User: The target is an acetyltransferase (GNAT) family protein from Gammaproteobacteria.

Target sequence: MEVSFLADYPQYAEQIAHWYFEQWGYLVPEITIGTVKENVLRKAQSRNDIPLIFVIHQQDKPIGAIELKYRENANHPDYEHWIGGVYVSPEFRGKGVAGHLLETAKKHARQLGLTKLYLQCEDDYIGLYRKYGFHALHRTNHGVMSTTVMLWNVCEEKNDKTAEHDDA

Starting minibinder: SQNRRNFRALLEFARSGPGFGTLHKADVDDPEVARRIEERHERMRRRFQEAWESLTPEQRREVLKALGLL

The two are predicted to dock like this:
Amino acid sequence: MEVSFLADYPQYAEQIAHWYFEQWGYLVPEITIGTVKENVLRKAQSRNDIPLIFVIHQQDKPIGAIELKYRENANHPDYEHWIGGVYVSPEFRGKGVAGHLLETAKKHARQLGLTKLYLQCEDDYIGLYRKYGFHALHRTNHGVMSTTVMLWNVCEEKNDKTAEHDDA
Amino acid sequence: SQNRRNFRALLEFARSGPGFGTLHKADVDDPEVARRIEERHERMRRRFQEAWESLTPEQRREVLKALGLL
């Protein structure tokens, strides 16, 4: 299994659009699968320009996706860069696939010079994101949902490596 | 008011785009947890639909503009 830029595998945009449409696309009648696919393809134009999508795939089959995006929650305009769109195909859940996506996105964010990544999630997922270096900040509202904002801080990760050395 | 809260919620959703970043379909293999998540998501979808139905024509136009559909 391999994590790649969607820009390098744009043929996977249709499947990602179906995943996203299945979850939220019909909430406003004018949103169609075509609308969602156009949005996904706009995130398949560059390896370096946010917003962008990573796809994880195996044997010519996409099995999950993750986004790096701007300002996912308008209630927090100072939170600039976000992880979003985290999806893993049902048959690949519980196998660490989300971890591969998250670590790839974090590595690329560091290469882009970003210092913080935010995400928002339901409480059921807080444990997953903690495992991959995020910590809970506070509750928020997003649309009709209540979610927890979580943060990964690049400088804090460097400090963690220093702390592990000190423990030795 | 409820109408203003509904309008604000849908406008925020539109500004976030269709990749609504709280799609939490990852690394949950416990059937009880997965079922609870899906039931909650179904309730949220219904709340979004009800919010849309409550909007005035002017408010709906603003949401569609934010989505890039107008």
């Amino acid at each position: 299994m391999e994590v790649s830029f969607l820009a390098d595998y744009p043929q996977y945009a249709e499947q990602i659009a179906h995943w996203y449409f299945e979850q939220w696309g019909y909430l406003v009648p004018e949103i169609t699968i075509g609308t969602v696919k156009e949005n996904v393809l706009r995130k398949a134009q560059s390896r370096n320009d946010i917003p962008l999508i990573f796809v994880i795939h195996q044997q010519d089959k996409p099995i999950g996706a993750i986004e790096l995006k701007y300002r996912e929650n308008a209630n927090h305009p100072d939170y600039e860069h976000w992880i979003g769109g985290v999806y893993v195909s049902p048959e690949f859940r519980g196998k660490g696939v989300a971890g591969h996506l998250l670590e790839t996105a974090k590595k690329h964010a560091r290469q882009l010079g970003l210092t913080k990544l935010y995400l928002q999630c339901e409480d059921d997922y807080i444990g997953l994101y903690r495992k991959y270096g995020f910590h809970a900040l506070h509750r928020t509202n997003h649309g009709v949902m209540s979610t927890t904002v979580m943060l990964w801080n690049v400088c804090e990760e460097k400090n963690d490596k220093t702390a592990e050395h000190d423990d030795a | 008011s409820q109408n203003r809260r509904n309008f604000r919620a849908l406008l925020e959703f539109a500004r976030s785009g269709p990749g609504f970043g709280t799609l939490h379909k990852a690394d949950v293999d416990d059937p009880e947890v997965a079922r609870r998540i899906e039931e909650r998501h179904e309730r949220m979808r219904r709340r979004f639909q009800e919010a849309w139905e409550s909007l005035t024509p002017e408010q709906r136009r603003e949401v569609l503009k934010a989505l890039g559909l107008l």

Model: The structures and binding effects that follow may be plausible, but all are computed, not measured.

User: What does I37F do in the binder's second helix?

Model: It is predicted to be neutral. Ile37 rests against the target's Asp124 and Tyr125, whereas Phe37 meets the target's Gln23. Binder His41 also loses its hydrogen bond to target Glu122. The old and new contacts seem to balance, and the starting design remains the reference.

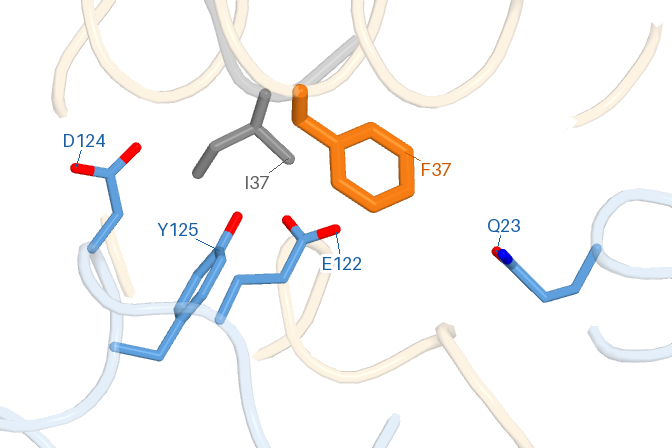
I37F beside target Gln23, Glu122, Asp124 and Tyr125, with the old side chain gray, the new one orange and target residues blue. These views use one predicted model apiece and draw its polar contacts as dashes; some don't hold up in repeat predictions, and the text doesn't count them.

User: And F48M, further along that helix?

Model: Predicted affinity rises. Phe48 packs against the target's Leu27 and Val144, and Met48 keeps both while also reaching target Trp24. A flexible, nonpolar chain probably fits among these hydrophobic residues more easily than a rigid ring. This design becomes the reference.

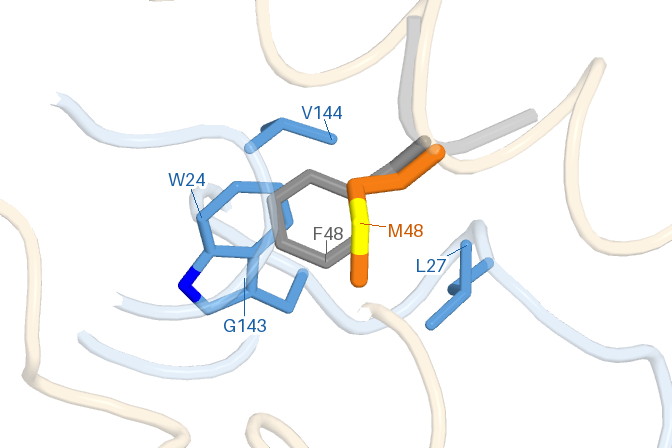
F48M with target Trp24, Leu27, Gly143 and Val144.

User: What about S16Y, in the long loop after the first helix?

Model: Computed binding goes down. Ser16 hydrogen-bonds to the target's His142 and Glu72 backbone. Tyr16 gives up those bonds, lying against target Arg71, Glu72 and Ala74 and bonding through its backbone to Lys69. The ring is probably too bulky to replace serine's short-range hydroxyl, so serine stays.

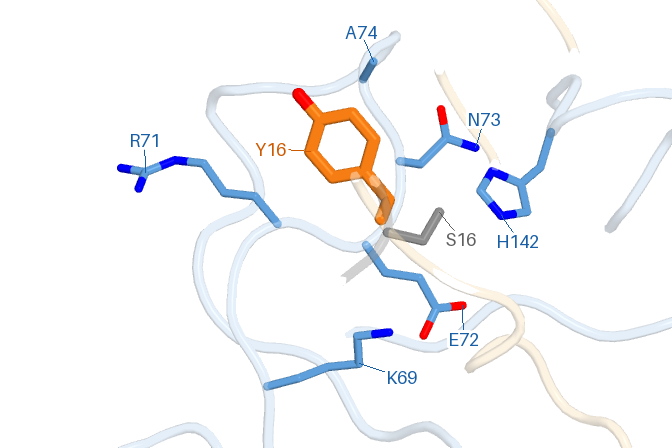
S16Y with target Lys69, Arg71, Glu72, Ala74 and His142.

User: How does E12N fare in the first helix?

Model: Predicted binding is essentially unchanged. Like Glu12, Asn12 hydrogen-bonds to the target's Asn75 and Gly143 backbone, though a bond from the binder's backbone to target His142 disappears. The negative charge seems dispensable, but the reference keeps Glu12.

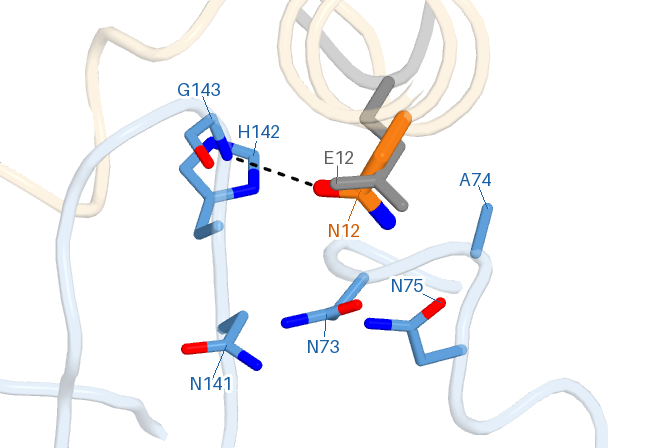
E12N with target Asn75, His142 and Gly143.

User: What happens with Q49F, in the second helix?

Model: There is no clear predicted gain or loss. Gln49 hydrogen-bonds to the backbone of target Tyr26, while Phe49 only grazes target Leu27. That bond appears to be expendable, and the ring finds little to cover. The edit is not carried forward.

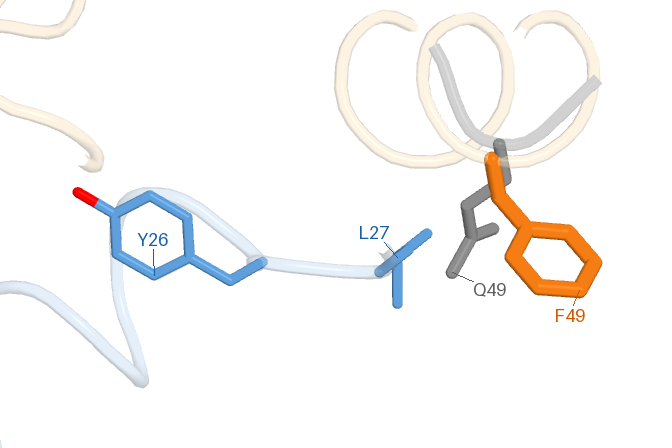
Q49F with target Tyr26 and Leu27.

User: And L67Y, in the third helix?

Model: Predicted binding is weaker. Leu67 lightly touches the target's Val28 and Ile31. Tyr67 packs against target Val28 and Pro29 and hydrogen-bonds to the Leu27 backbone, but binder Phe13 comes away from target Trp24. The new bond may not repay the disturbance to nearby packing, and Leu67 stays.

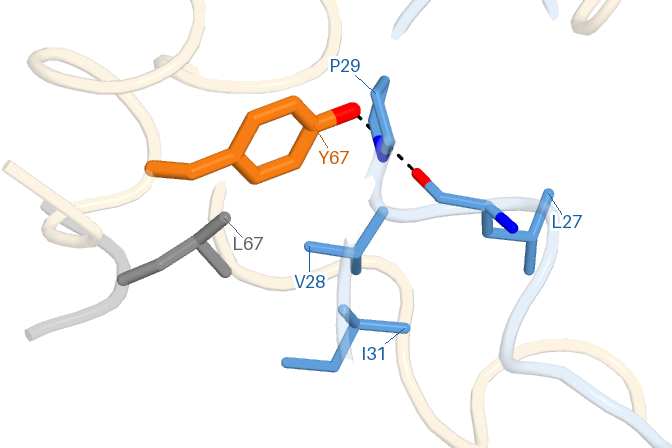
L67Y with target Leu27, Val28, Pro29 and Ile31.

User: What does A9Y do in the first helix?

Model: It brings a large predicted loss. Ala9 sits against the target's Gly143, and Tyr9 extends that contact to Val144. However, binder Glu12 loses its bond to target Asn75, and binder Phe13 leaves target Leu27. The ring probably crowds a spot where the helix lies close to the target, so alanine is retained.

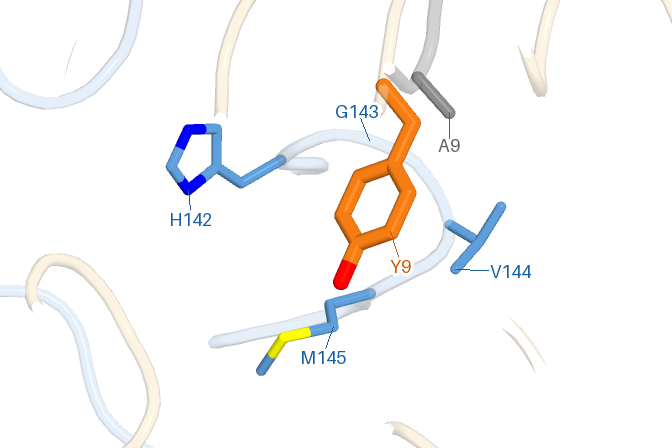
A9Y with target Gly143 and Val144.

User: What about E12Q?

Model: This edit is predicted to be beneficial. Gln12 keeps glutamate's bond to the target's Gly143 backbone, adds bonds to target Asn73 and the Asn141 backbone, and now packs against Asn75 and His142. Binder Gly17 also gains a backbone bond with target Arg71.

An amide can both donate and accept hydrogen bonds. Since the shorter Asn12 brings no predicted gain, glutamine's reach probably matters too. The reference now carries F48M+E12Q.

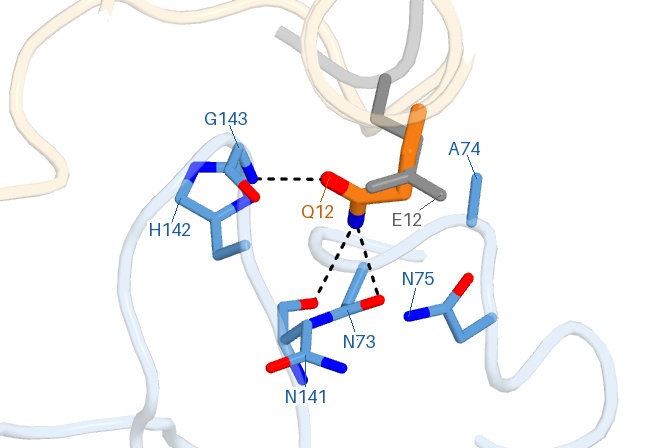
E12Q with target Asn73, Asn75, Asn141, His142 and Gly143.

User: How does L23N fare in the long loop?

Model: Predicted affinity falls. Leu23 nestles against the target's Gln23, Trp24 and Met145, with a backbone bond to Gln23. Asn23 retains only the packing against Gln23. A polar amide is likely a poor partner for tryptophan and methionine, and the edit is dropped.

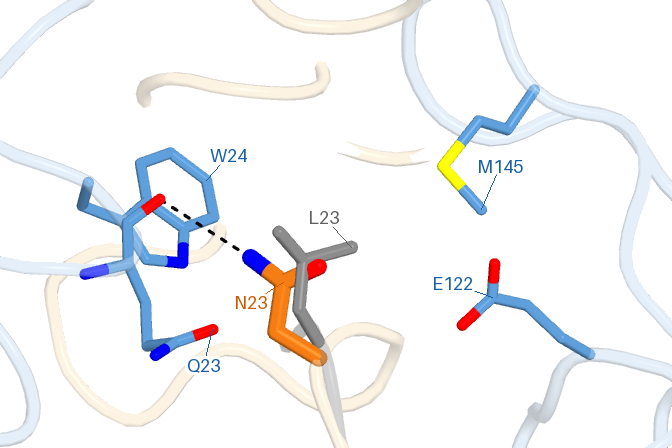
L23N with target Gln23, Trp24 and Met145.

User: And L67H?

Model: Computed binding goes down sharply. His67 trades leucine's light touch on target Val28 and Ile31 for packing on Val28 and Pro29. Binder Leu10 leaves target Leu27, and binder Gln12 stops packing on target Asn75 and His142. Like tyrosine, histidine brings a polar group to a hydrophobic patch, which may unsettle the first helix. Leucine stays.

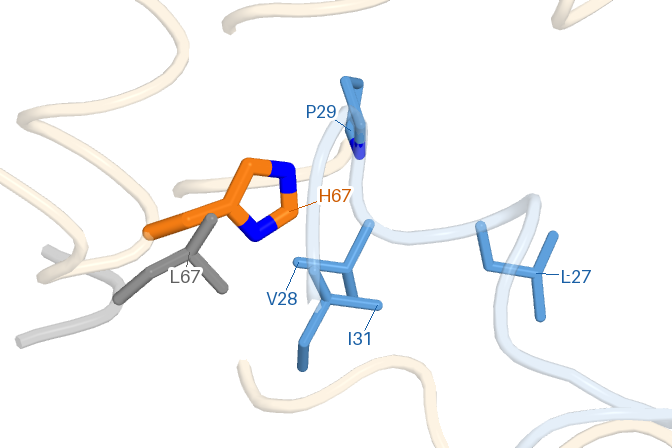
L67H with target Leu27, Val28, Pro29 and Ile31.

User: What does G17R do in the long loop?

Model: It is predicted to be deleterious. Gly17 makes a backbone-to-backbone hydrogen bond with target Arg71, whereas the Arg17 backbone bonds to target Lys69. Binder Pro18 and Thr22 lose their bonds to target Lys43 and His142, respectively. The loop may need a backbone shape that glycine adopts most easily, and the reference keeps it.

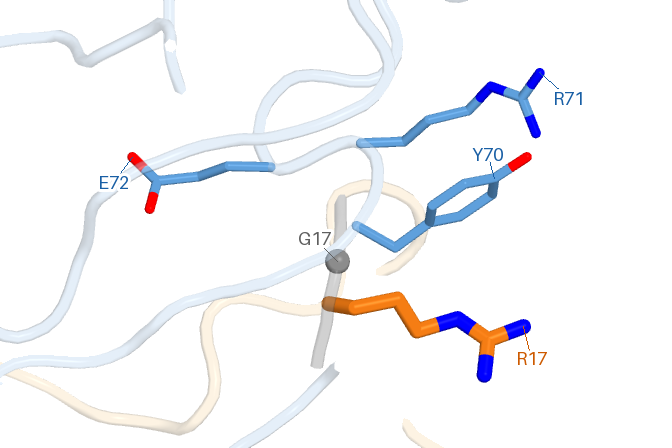
G17R with target Tyr70, Arg71 and Glu72.

User: What about F20V, in the same loop?

Model: The result is a predicted loss. Phe20 spans the target's Tyr20, Ile31, Val36 and Asn39, while Val20 reaches only Val36. Valine is nonpolar but apparently too small to cover this surface, so Phe20 stays.

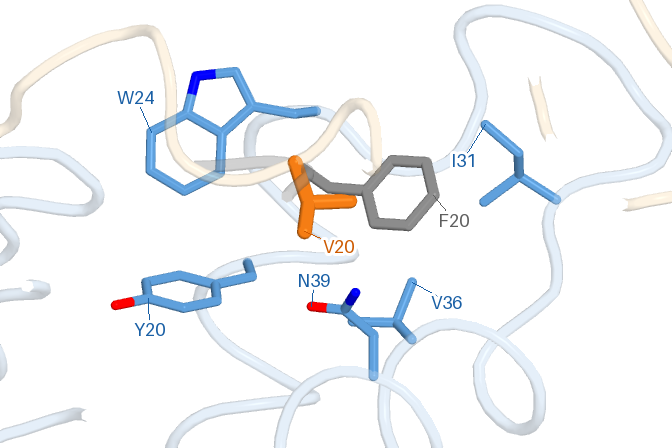
F20V with target Tyr20, Ile31, Val36 and Asn39.

User: And L69T, near the binder's C-terminus?

Model: Predicted binding is weaker. Leu69 lies against the target's Glu30 and Ile31, but Thr69 makes no lasting contact and the binder shifts position. The longer hydrophobic side chain may help hold this end in place. The edit is not kept.

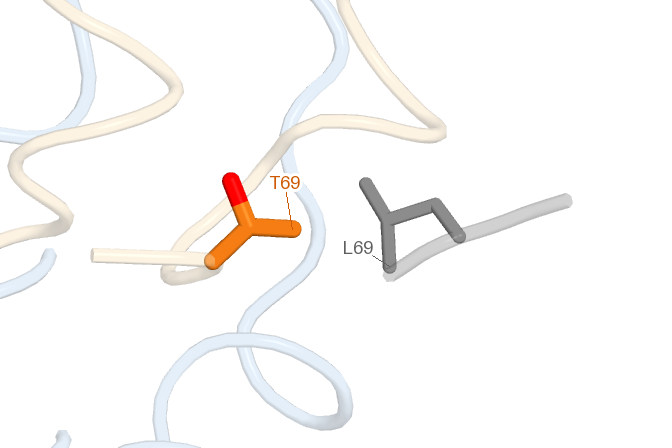
L69T with the old binder laid onto the new pose and no target residue near enough to draw.

User: How does S16L fare?

Model: Predicted affinity falls steeply. In the current reference, Ser16 hydrogen-bonds to the backbones of target Glu72 and Ala74 and touches Asn73. Leu16 packs on target Glu72 and His142, but its side chain cannot form those bonds. Together with tyrosine, this suggests that the site favors a small polar residue, and serine remains.

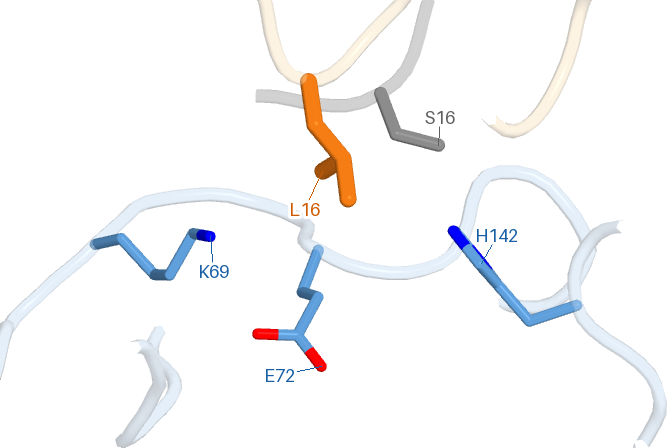
S16L near target Lys69, Glu72 and His142, with the old binder laid onto the new pose.

User: What happens with L67F?

Model: Computed binding stays about level. Where leucine brushes target Val28 and Ile31, Phe67 packs against Leu27 and Ile31. A ring evidently fits, which suggests that the trouble with tyrosine and histidine lies in their polar groups. The reference is unchanged.

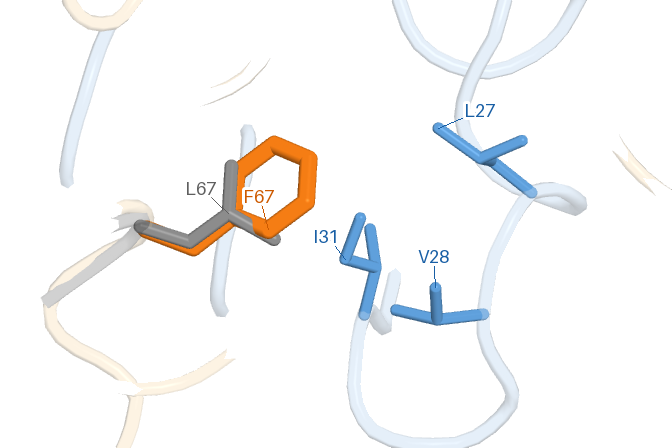
L67F with target Leu27, Val28 and Ile31.

User: And F13W, in the first helix?

Model: It is predicted to be neutral. Phe13 packs against the target's Trp24, Leu27 and His142, and Trp13 keeps the first two. The binder's loop loses backbone bonds to target Arg71 and Lys43 but gains one to Trp24. Either aromatic residue seems to serve, and Phe13 stays.

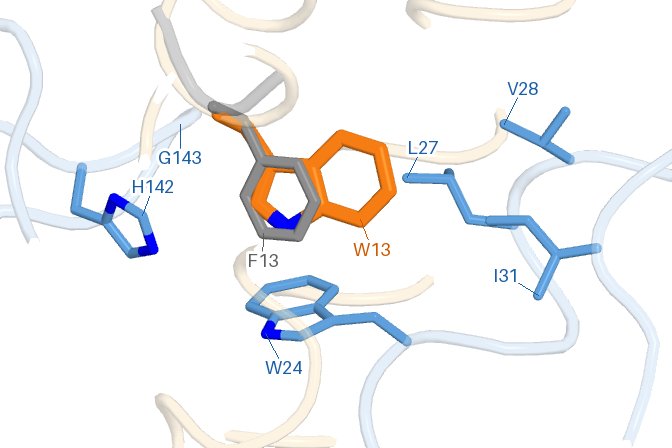
F13W with target Trp24, Leu27 and His142.

User: What does L23S do?

Model: Computed binding goes down. Ser23 hydrogen-bonds to target Gln23 and still touches Trp24, but loses leucine's contact with target Met145. Both serine and asparagine give up that contact, pointing to a need for hydrophobic bulk here. Leu23 is retained.

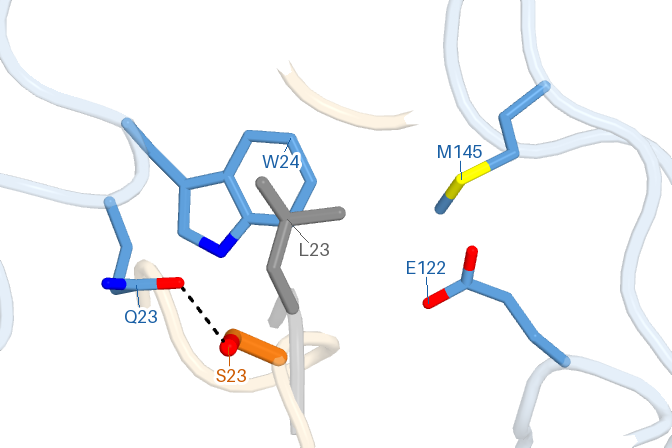
L23S with target Gln23, Trp24 and Met145.

User: And L67V?

Model: The predicted loss is large. Val67 packs on target Ile31 but loses leucine's slight contact with Val28, and binder Gln12 and Ser16 stop packing on target Asn75 and Asn73, respectively. Valine is shorter and less suited to a helix, which may matter, but the contacts don't explain so large a drop. The edit is not kept.

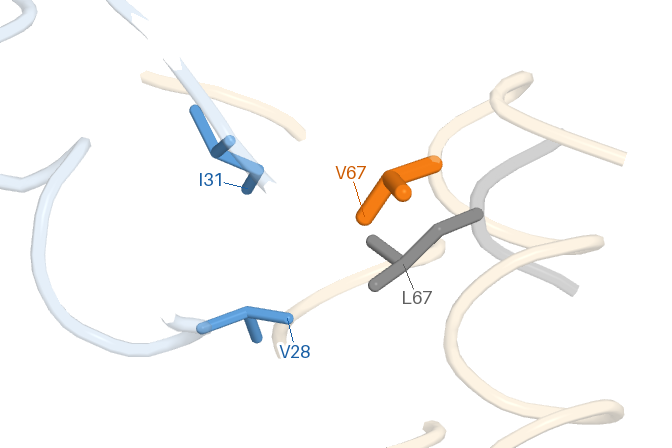
L67V with target Val28 and Ile31.

User: Which design is best overall?

Model: The one carrying F48M+E12Q. Its predicted binding is much stronger than the starting design's, and its interface is modelled with confidence.

Final sequence: SQNRRNFRALLQFARSGPGFGTLHKADVDDPEVARRIEERHERMRRRMQEAWESLTPEQRREVLKALGLL

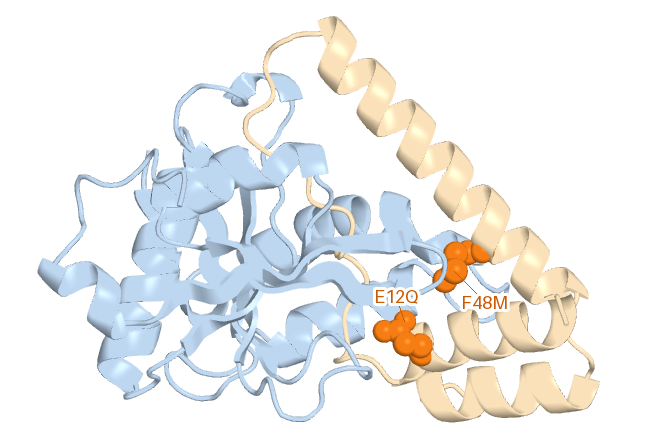
The whole final complex, with the target pale blue, the binder pale orange and the side chains changed by F48M+E12Q as orange spheres.

User: What does this target want from a binder?

Model: The predictions favor nonpolar coverage of the target's Trp24, Leu27 and Ile31 and their neighbors. On the binder, that means flexible methionine at 48, phenylalanine or tryptophan at 13, a large ring at 20, leucine at 23 and 69, and leucine or phenylalanine at 67.

Along the target's Arg71 to Asn75 and Asn141 to Gly143 loops, they favor a close fit and well-placed hydrogen bonds, with binder glutamine at 12, serine at 16, glycine at 17 and alanine at 9. Binder positions 37 and 49 each tolerate phenylalanine without a predicted gain. In the model, the binder's His24 to Asp27 also hydrogen-bond to the target around Val86, Gly94 and Tyr125, and binder Arg40 forms salt bridges with target Glu122 and Asp124, though no trial edits these residues.

The predictions argue against bulky side chains at binder positions 9, 16 and 17, polar ones at 23 and 67, and shorter, beta-branched ones at 20, 67 and 69.